Binder mutations against a Streptomyces STAS domain-containing protein

The target was a STAS domain-containing protein from Streptomyces.

Target sequence: MAFDISLGINGSTTVVRLEGELNDREVQSLRRVVDQAVAQGPRRLVVDVHALDALVPAGLRCLAFAQQHLPATSHIVIEGASPVLHDRLRLAGLDRSMTIVVRDEQLVGV

Starting minibinder sequence: MEIIEKLKKMDIAEQVKYINELYNSGREFDLDELRVLIRDASYALYQLRDSKDPQDIENQKIAKKAAKFFAKGYKKALKKVYKEFGFLKIN

Here is the predicted structure of the unmutated complex.
Amino acid sequence: MAFDISLGINGSTTVVRLEGELNDREVQSLRRVVDQAVAQGPRRLVVDVHALDALVPAGLRCLAFAQQHLPATSHIVIEGASPVLHDRLRLAGLDRSMTIVVRDEQLVGV
Amino acid sequence: MEIIEKLKKMDIAEQVKYINELYNSGREFDLDELRVLIRDASYALYQLRDSKDPQDIENQKIAKKAAKFFAKGYKKALKKVYKEFGFLKIN
């Protein structure tokens, strides 16, 4: 199973798209992309996780690190979180500093 | 912006009432407004999750409905952003 990272920039919005499974082998790649995204100085960093099947604890720490390195006027939004990922983010205490938009039963095809 | 400043001054019950008014307003919201509305509706839902008080149960229902509605709005607005720029595959 492949893990893919994509980066998109539109004005003050930066999007990091994560697809597949992020295991320990992929953590350094995630860290490098997060560092690059933070360096863009976005007001809004969106982490698109609609196609993310798994994220190891080290991956969560990369996201927390990104939050610590953005100014207070900037926000991280986790968009498309599965129920499992949402619970893990809440247990890690990240649901107050980040905004989590759950993947819903939703809007297939839209 | 007005929504963010108002929400900062409210307790949970006041926030749910205000969020419900915005939900019923039919107005459009930008990504910044939607983020805050989702965050605070979700927070209210979580804080009230174990209460058996009838008013808190009603506020849970309102917050849940609003959070889902605003989340759908966020996804739609974000899809427009995705269409306006290309992604670069990093790995």

All structures and binding outcomes here were predicted by computer, and none was measured.

The first candidate, F85M, outperformed the starting design in silico. In the binder's C-terminal loop, methionine lay against the same target residues as phenylalanine had: Gly8, Ile9, Asn10 and Val15. Elsewhere, binder Val81 reached target Thr13 and binder Asp40 paired with target Arg96, while hydrogen bonds to target Asp48 and Asn10 were lost. A flexible side chain may have fitted this strand surface better than a rigid ring. F85M was carried forward.

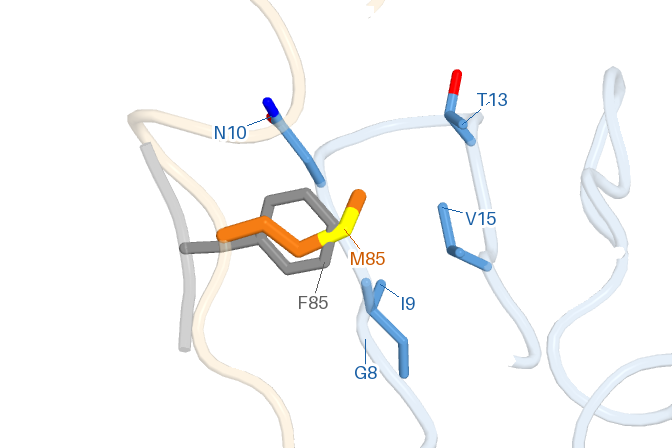
F85M, with the old side chain in gray, the new one in orange, and target Gly8, Ile9, Asn10, Thr13 and Val15 in blue. Only one of the repeated predictions is pictured each time, with dashes for its possible hydrogen bonds; the text follows the consensus of the predictions, so the two can differ.

Y74M, in the binder's fourth helix, left predicted affinity about level with the best design so far. Tyrosine had rested on target Val77 and Glu79, whereas methionine only grazed Val77 and Val101. The salt bridge from binder Lys75 to target Asp104 also disappeared, suggesting that neither it nor the ring was essential. Tyr74 was retained.

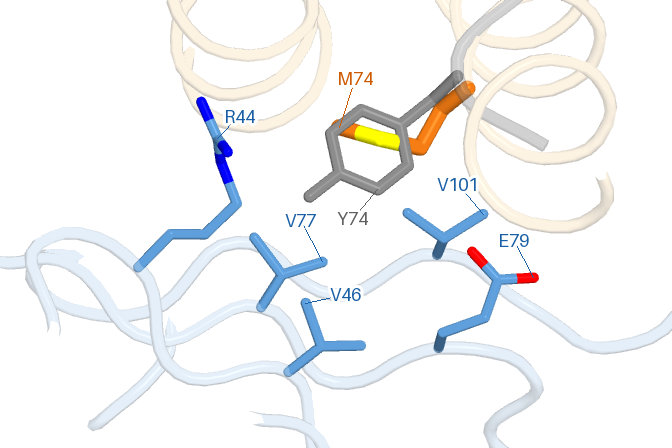
Y74M beside target Val77, Glu79 and Val101.

With D32H, in the third helix, predicted affinity fell sharply. Binder Asp32 had formed salt bridges with target Arg43 and Arg44, but histidine merely leaned against Arg44, and the neighbouring binder Leu31 lost its contact with that arginine. A mostly uncharged ring was probably a poor substitute for a carboxylate beside two positive side chains. The mutation was dropped.

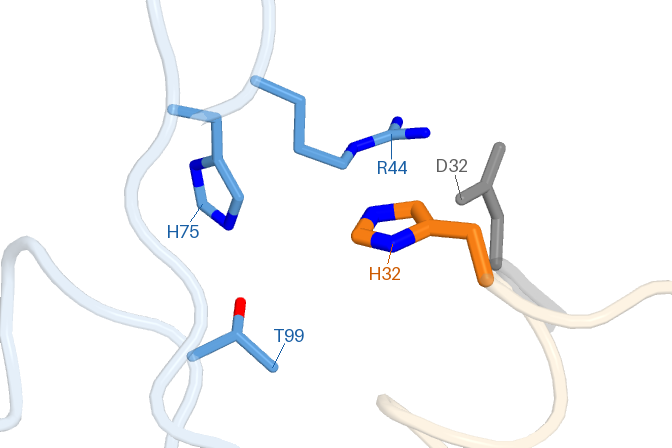
D32H near target Arg44, His75 and Thr99, with the old binder laid onto the new pose.

L88V was predicted to be neutral and was not kept. Both residues at this position in the binder's terminal loop made a backbone-to-backbone hydrogen bond with target Leu7. Such pairing does not directly involve the side chain, which likely explained the tolerance.

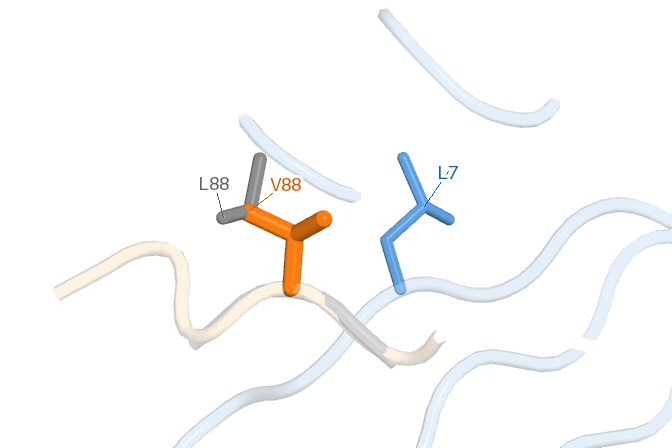
L88V next to target Leu7.

M85L underperformed the best design so far in silico. Leucine still covered target Gly8, Ile9, Asn10 and Val15, but nearby binder Val81 lost its backbone hydrogen bond to target Asn10 and its packing against Asn10 and Thr13. Since phenylalanine, methionine and leucine all reached the same patch, the preference seemed to concern shape, with unbranched methionine perhaps letting the end of the fourth helix settle closer. Met85 stayed.

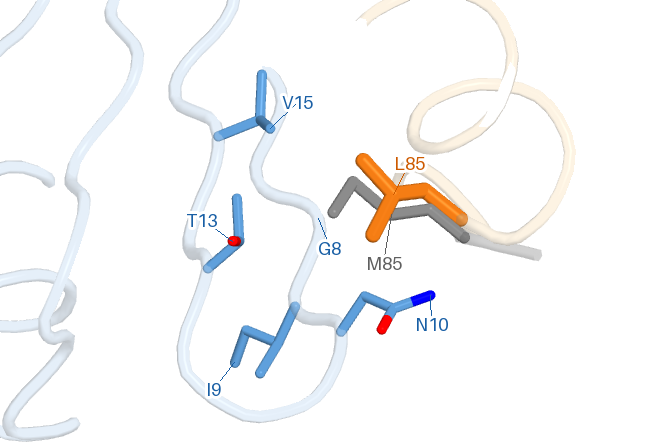
M85L against target Gly8, Ile9, Asn10, Thr13 and Val15.

F87E, further along the loop, was predicted to be deleterious. Phenylalanine had spread across target Ser6, Gly8, Val15 and Arg17, while glutamate only brushed Leu7 and formed no salt bridge with Arg17. Beyond it, binder Lys89 lost its salt bridge to target Asp4, and binder Ile90 and Asn91 lost hydrogen bonds to the target backbone at Ile5 and Phe3, respectively. The ring may therefore have anchored the whole tail along this strand. Phe87 was retained.

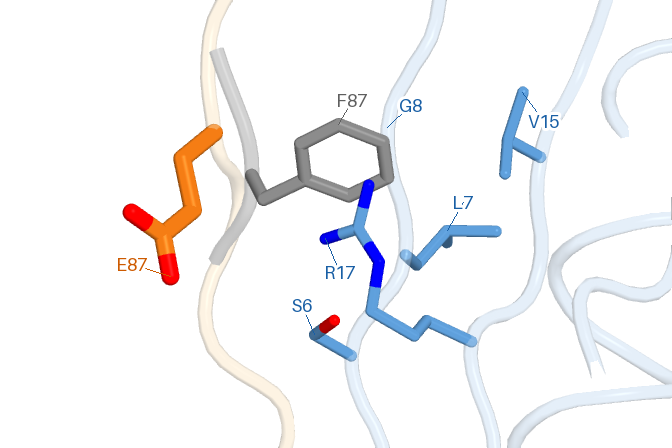
F87E with target Ser6, Leu7, Gly8, Val15 and Arg17.

The next candidate, D32Y, underperformed by a wide margin in silico and was discarded. The binder could not be placed reliably on the target, so no contacts could be assigned to the tyrosine. Like histidine, it removed the charge that had paired with target Arg43 and Arg44 and added bulk, and either change could have contributed.

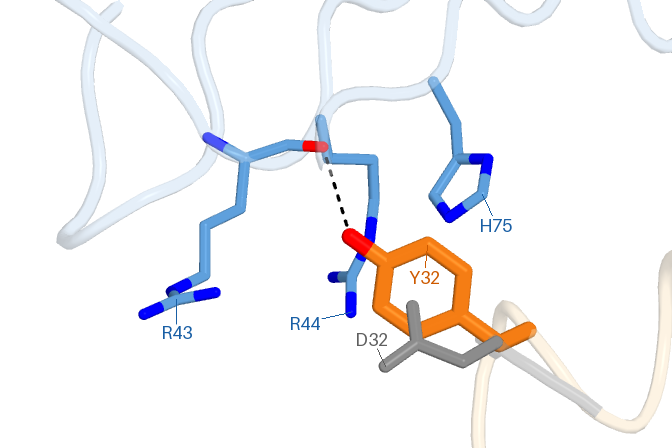
D32Y near target Arg43, Arg44 and His75.

With I4E, in the binder's first helix, predicted affinity rose. Neither isoleucine nor glutamate made a stable contact with the target. Elsewhere, binder Tyr82 regained its hydrogen bond to target Asp48, while binder Asp40 parted from target Arg96 and binder Val81 from target Thr13. These shifts did not clearly explain the gain. I4E joined F85M in the best design so far.

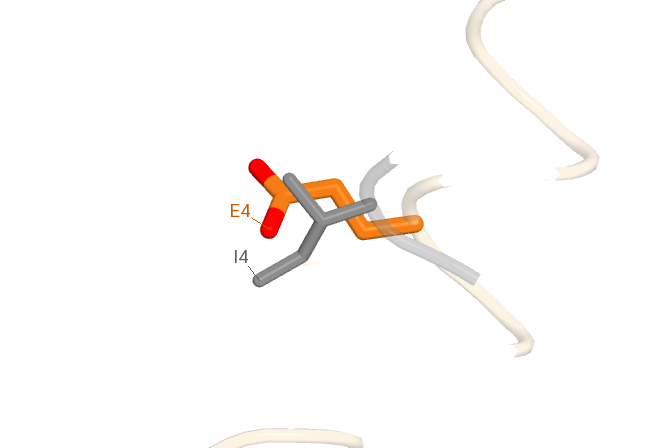
I4E, with no target residue close enough to be drawn.

K72N made little difference to predicted affinity. Lysine, in the binder's fourth helix, had only skimmed target Asp104, and asparagine had no persistent partner. Despite the opposite charges, the original contact apparently contributed little, and the mutation was not adopted.

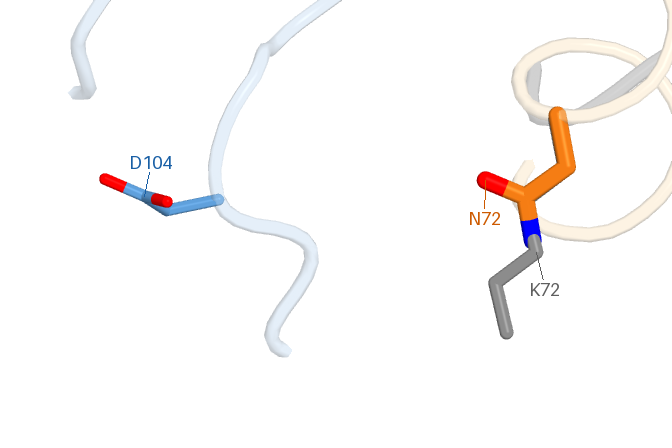
K72N near target Asp104.

R35I, in the third helix, was predicted to be strongly beneficial. Arginine had hydrogen-bonded to target His75 and lain across His75, Val77 and Thr99. Isoleucine kept that packing, extended it to target Arg44 and made a backbone hydrogen bond with Thr99. Binder Val36 and Glu4 now also met target His75, the latter through a hydrogen bond, although some packing on target Val101, Val46 and Thr13 was lost. A compact hydrophobic residue probably suited this sheet surface better, and removing a positive charge near target Arg44 may also have helped. R35I was carried forward.

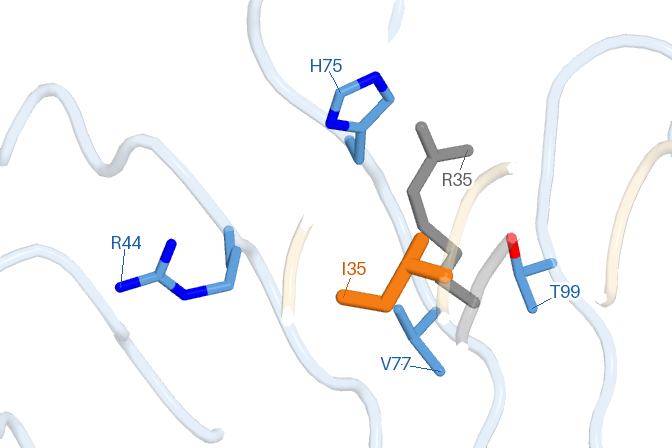
R35I among target Arg44, His75, Val77 and Thr99.

Y23K performed about as well in silico as the best design so far, which now carried I4E/R35I/F85M. Neither side chain at this second-helix position engaged the target consistently. Binder Glu4 stopped packing against target His75 at no evident cost. Tyr23 was left in place.

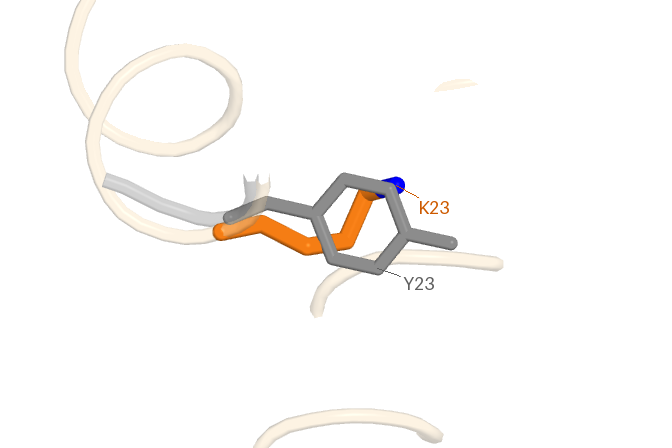
Y23K, with no target residue near enough to appear.

L88I left predicted affinity essentially unchanged and was set aside. The binder loop kept its backbone pairing with target Leu7, as it had with valine. All three branched aliphatic residues thus appeared interchangeable here, though other classes were not tested.

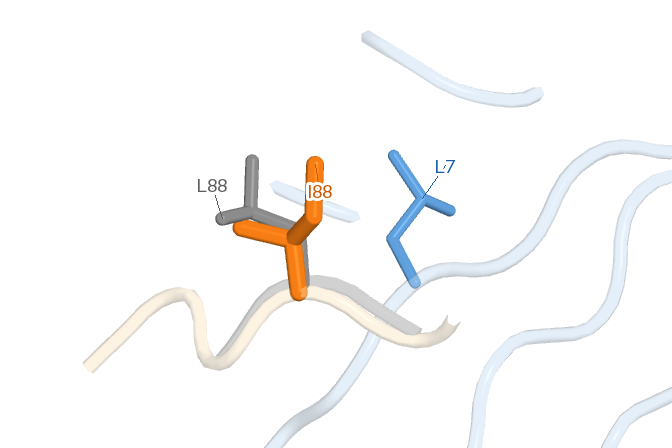
L88I alongside target Leu7.

V81I, late in the fourth helix, was predicted to be neutral. Isoleucine preserved valine's backbone hydrogen bond to target Asn10 and its packing against Asn10 and Thr13. The extra carbon found no new partner, and the binder kept Val81.

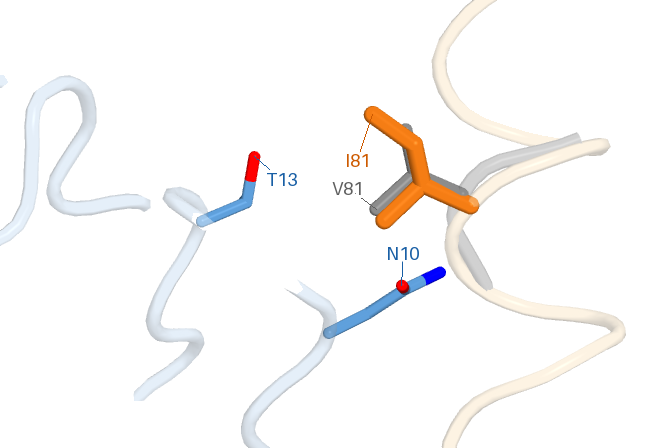
V81I beside target Asn10 and Thr13.

With Y74I, predicted affinity held roughly steady. In this background, binder Tyr74 had contacted target Val77, Glu79 and Val101 and hydrogen-bonded to Glu79, whereas isoleucine kept only Val101. Binder Val81 lost its hold on target Asn10, but new contacts from binder Lys75 to target Val101 and Val102, and from binder Ser42 to target Arg90, may have compensated. As with Y74M, the ring seemed dispensable. The mutation was not kept.

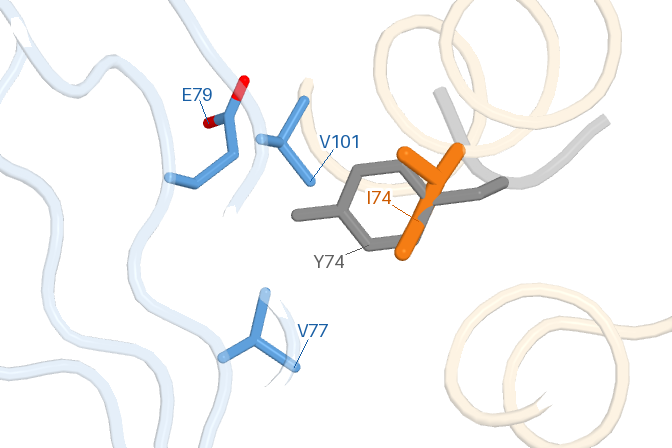
Y74I facing target Val77, Glu79 and Val101.

Y46W neither outperformed nor underperformed the best design so far in silico. From the binder's third helix, both aromatic rings rested against target Arg90, a common arrangement beside arginine. The larger ring reached nothing further, and Tyr46 stayed.

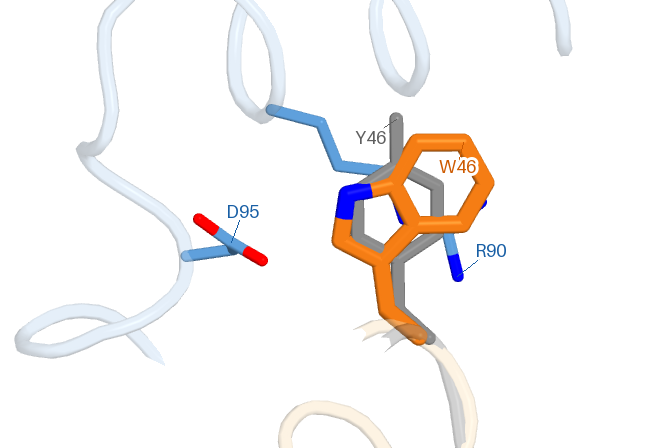
Y46W near target Arg90 and Asp95.

R39T, also in the third helix, caused a steep fall in predicted affinity. Arginine had stretched along target Arg96, Ser97, Met98 and Thr99, while threonine made only a hydrogen bond to Thr99. Binder Tyr43 lost contact with target Asp95, and binder Glu4 with target His75. A restored salt bridge from binder Asp40 to target Arg96 did not make up the difference. Arginine's reach probably mattered more than any repulsion from target Arg96, and it was retained.

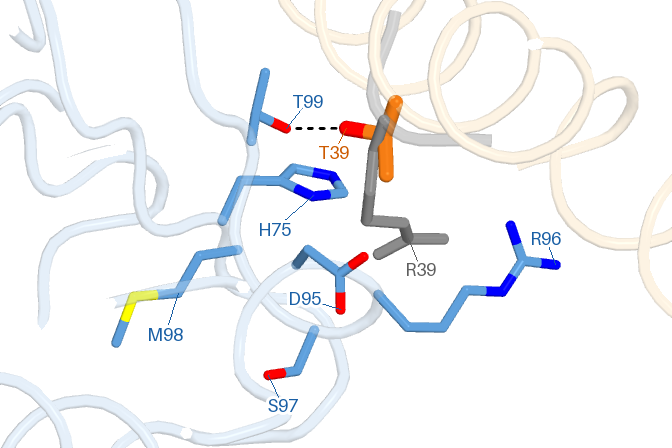
R39T with target His75, Asp95, Arg96, Ser97, Met98 and Thr99.

E84K was predicted to have no appreciable effect and was not adopted. At the end of the binder's fourth helix, both glutamate and lysine made only glancing contact with target Asn10, which likely explained why reversing the charge was tolerated.

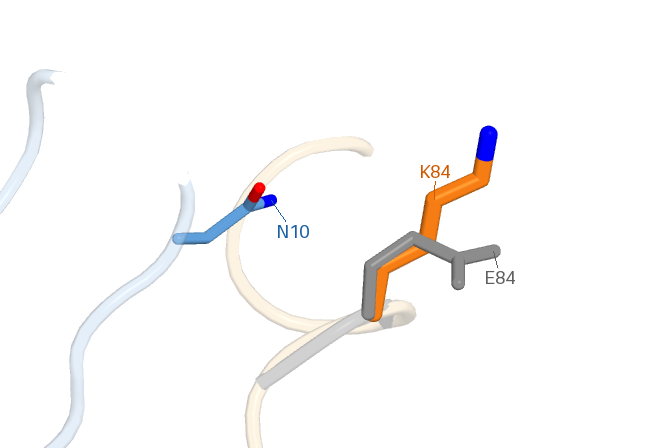
E84K close to target Asn10.

The best design overall carried I4E/R35I/F85M. It far outperformed the starting design in silico, and its interface was predicted with confidence.

Final sequence: MEIEEKLKKMDIAEQVKYINELYNSGREFDLDELIVLIRDASYALYQLRDSKDPQDIENQKIAKKAAKFFAKGYKKALKKVYKEMGFLKIN

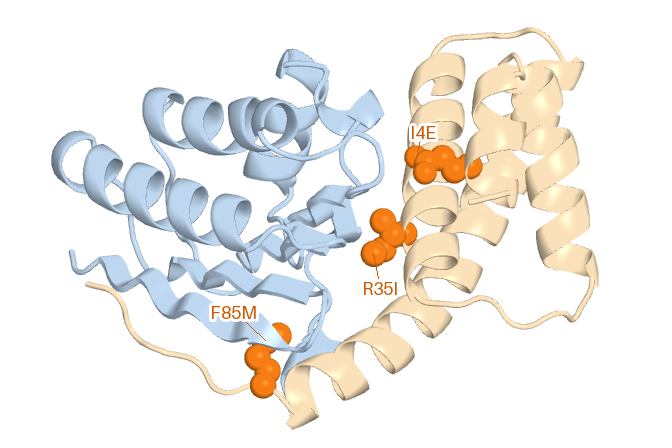
The final complex, with the target in pale blue, the binder in pale orange and the I4E/R35I/F85M side chains as orange spheres.

The predictions favored a binder that held this target through its third helix and C-terminal loop. In the helix, they favored aspartate at position 32 against target Arg43 and Arg44, a compact hydrophobic residue at 35 over target His75, Val77 and Thr99, and a long arginine at 39 along target Arg96 to Thr99. In the loop, they favored flexible methionine at 85 and aromatic phenylalanine at 87 over target Gly8 and Val15, with the backbone of binder positions 88 and 90 paired to target Leu7 and Ile5. Glutamate was preferred to isoleucine at binder position 4, for less clear reasons.

The predictions argued most strongly against a ring in place of binder Asp32 or a short side chain in place of Arg39. They also disfavored arginine at 35, leucine at 85 and glutamate at 87. Binder positions 23, 46, 72, 74, 81, 84 and 88 tolerated the substitutions tried, with no clear gain in predicted affinity.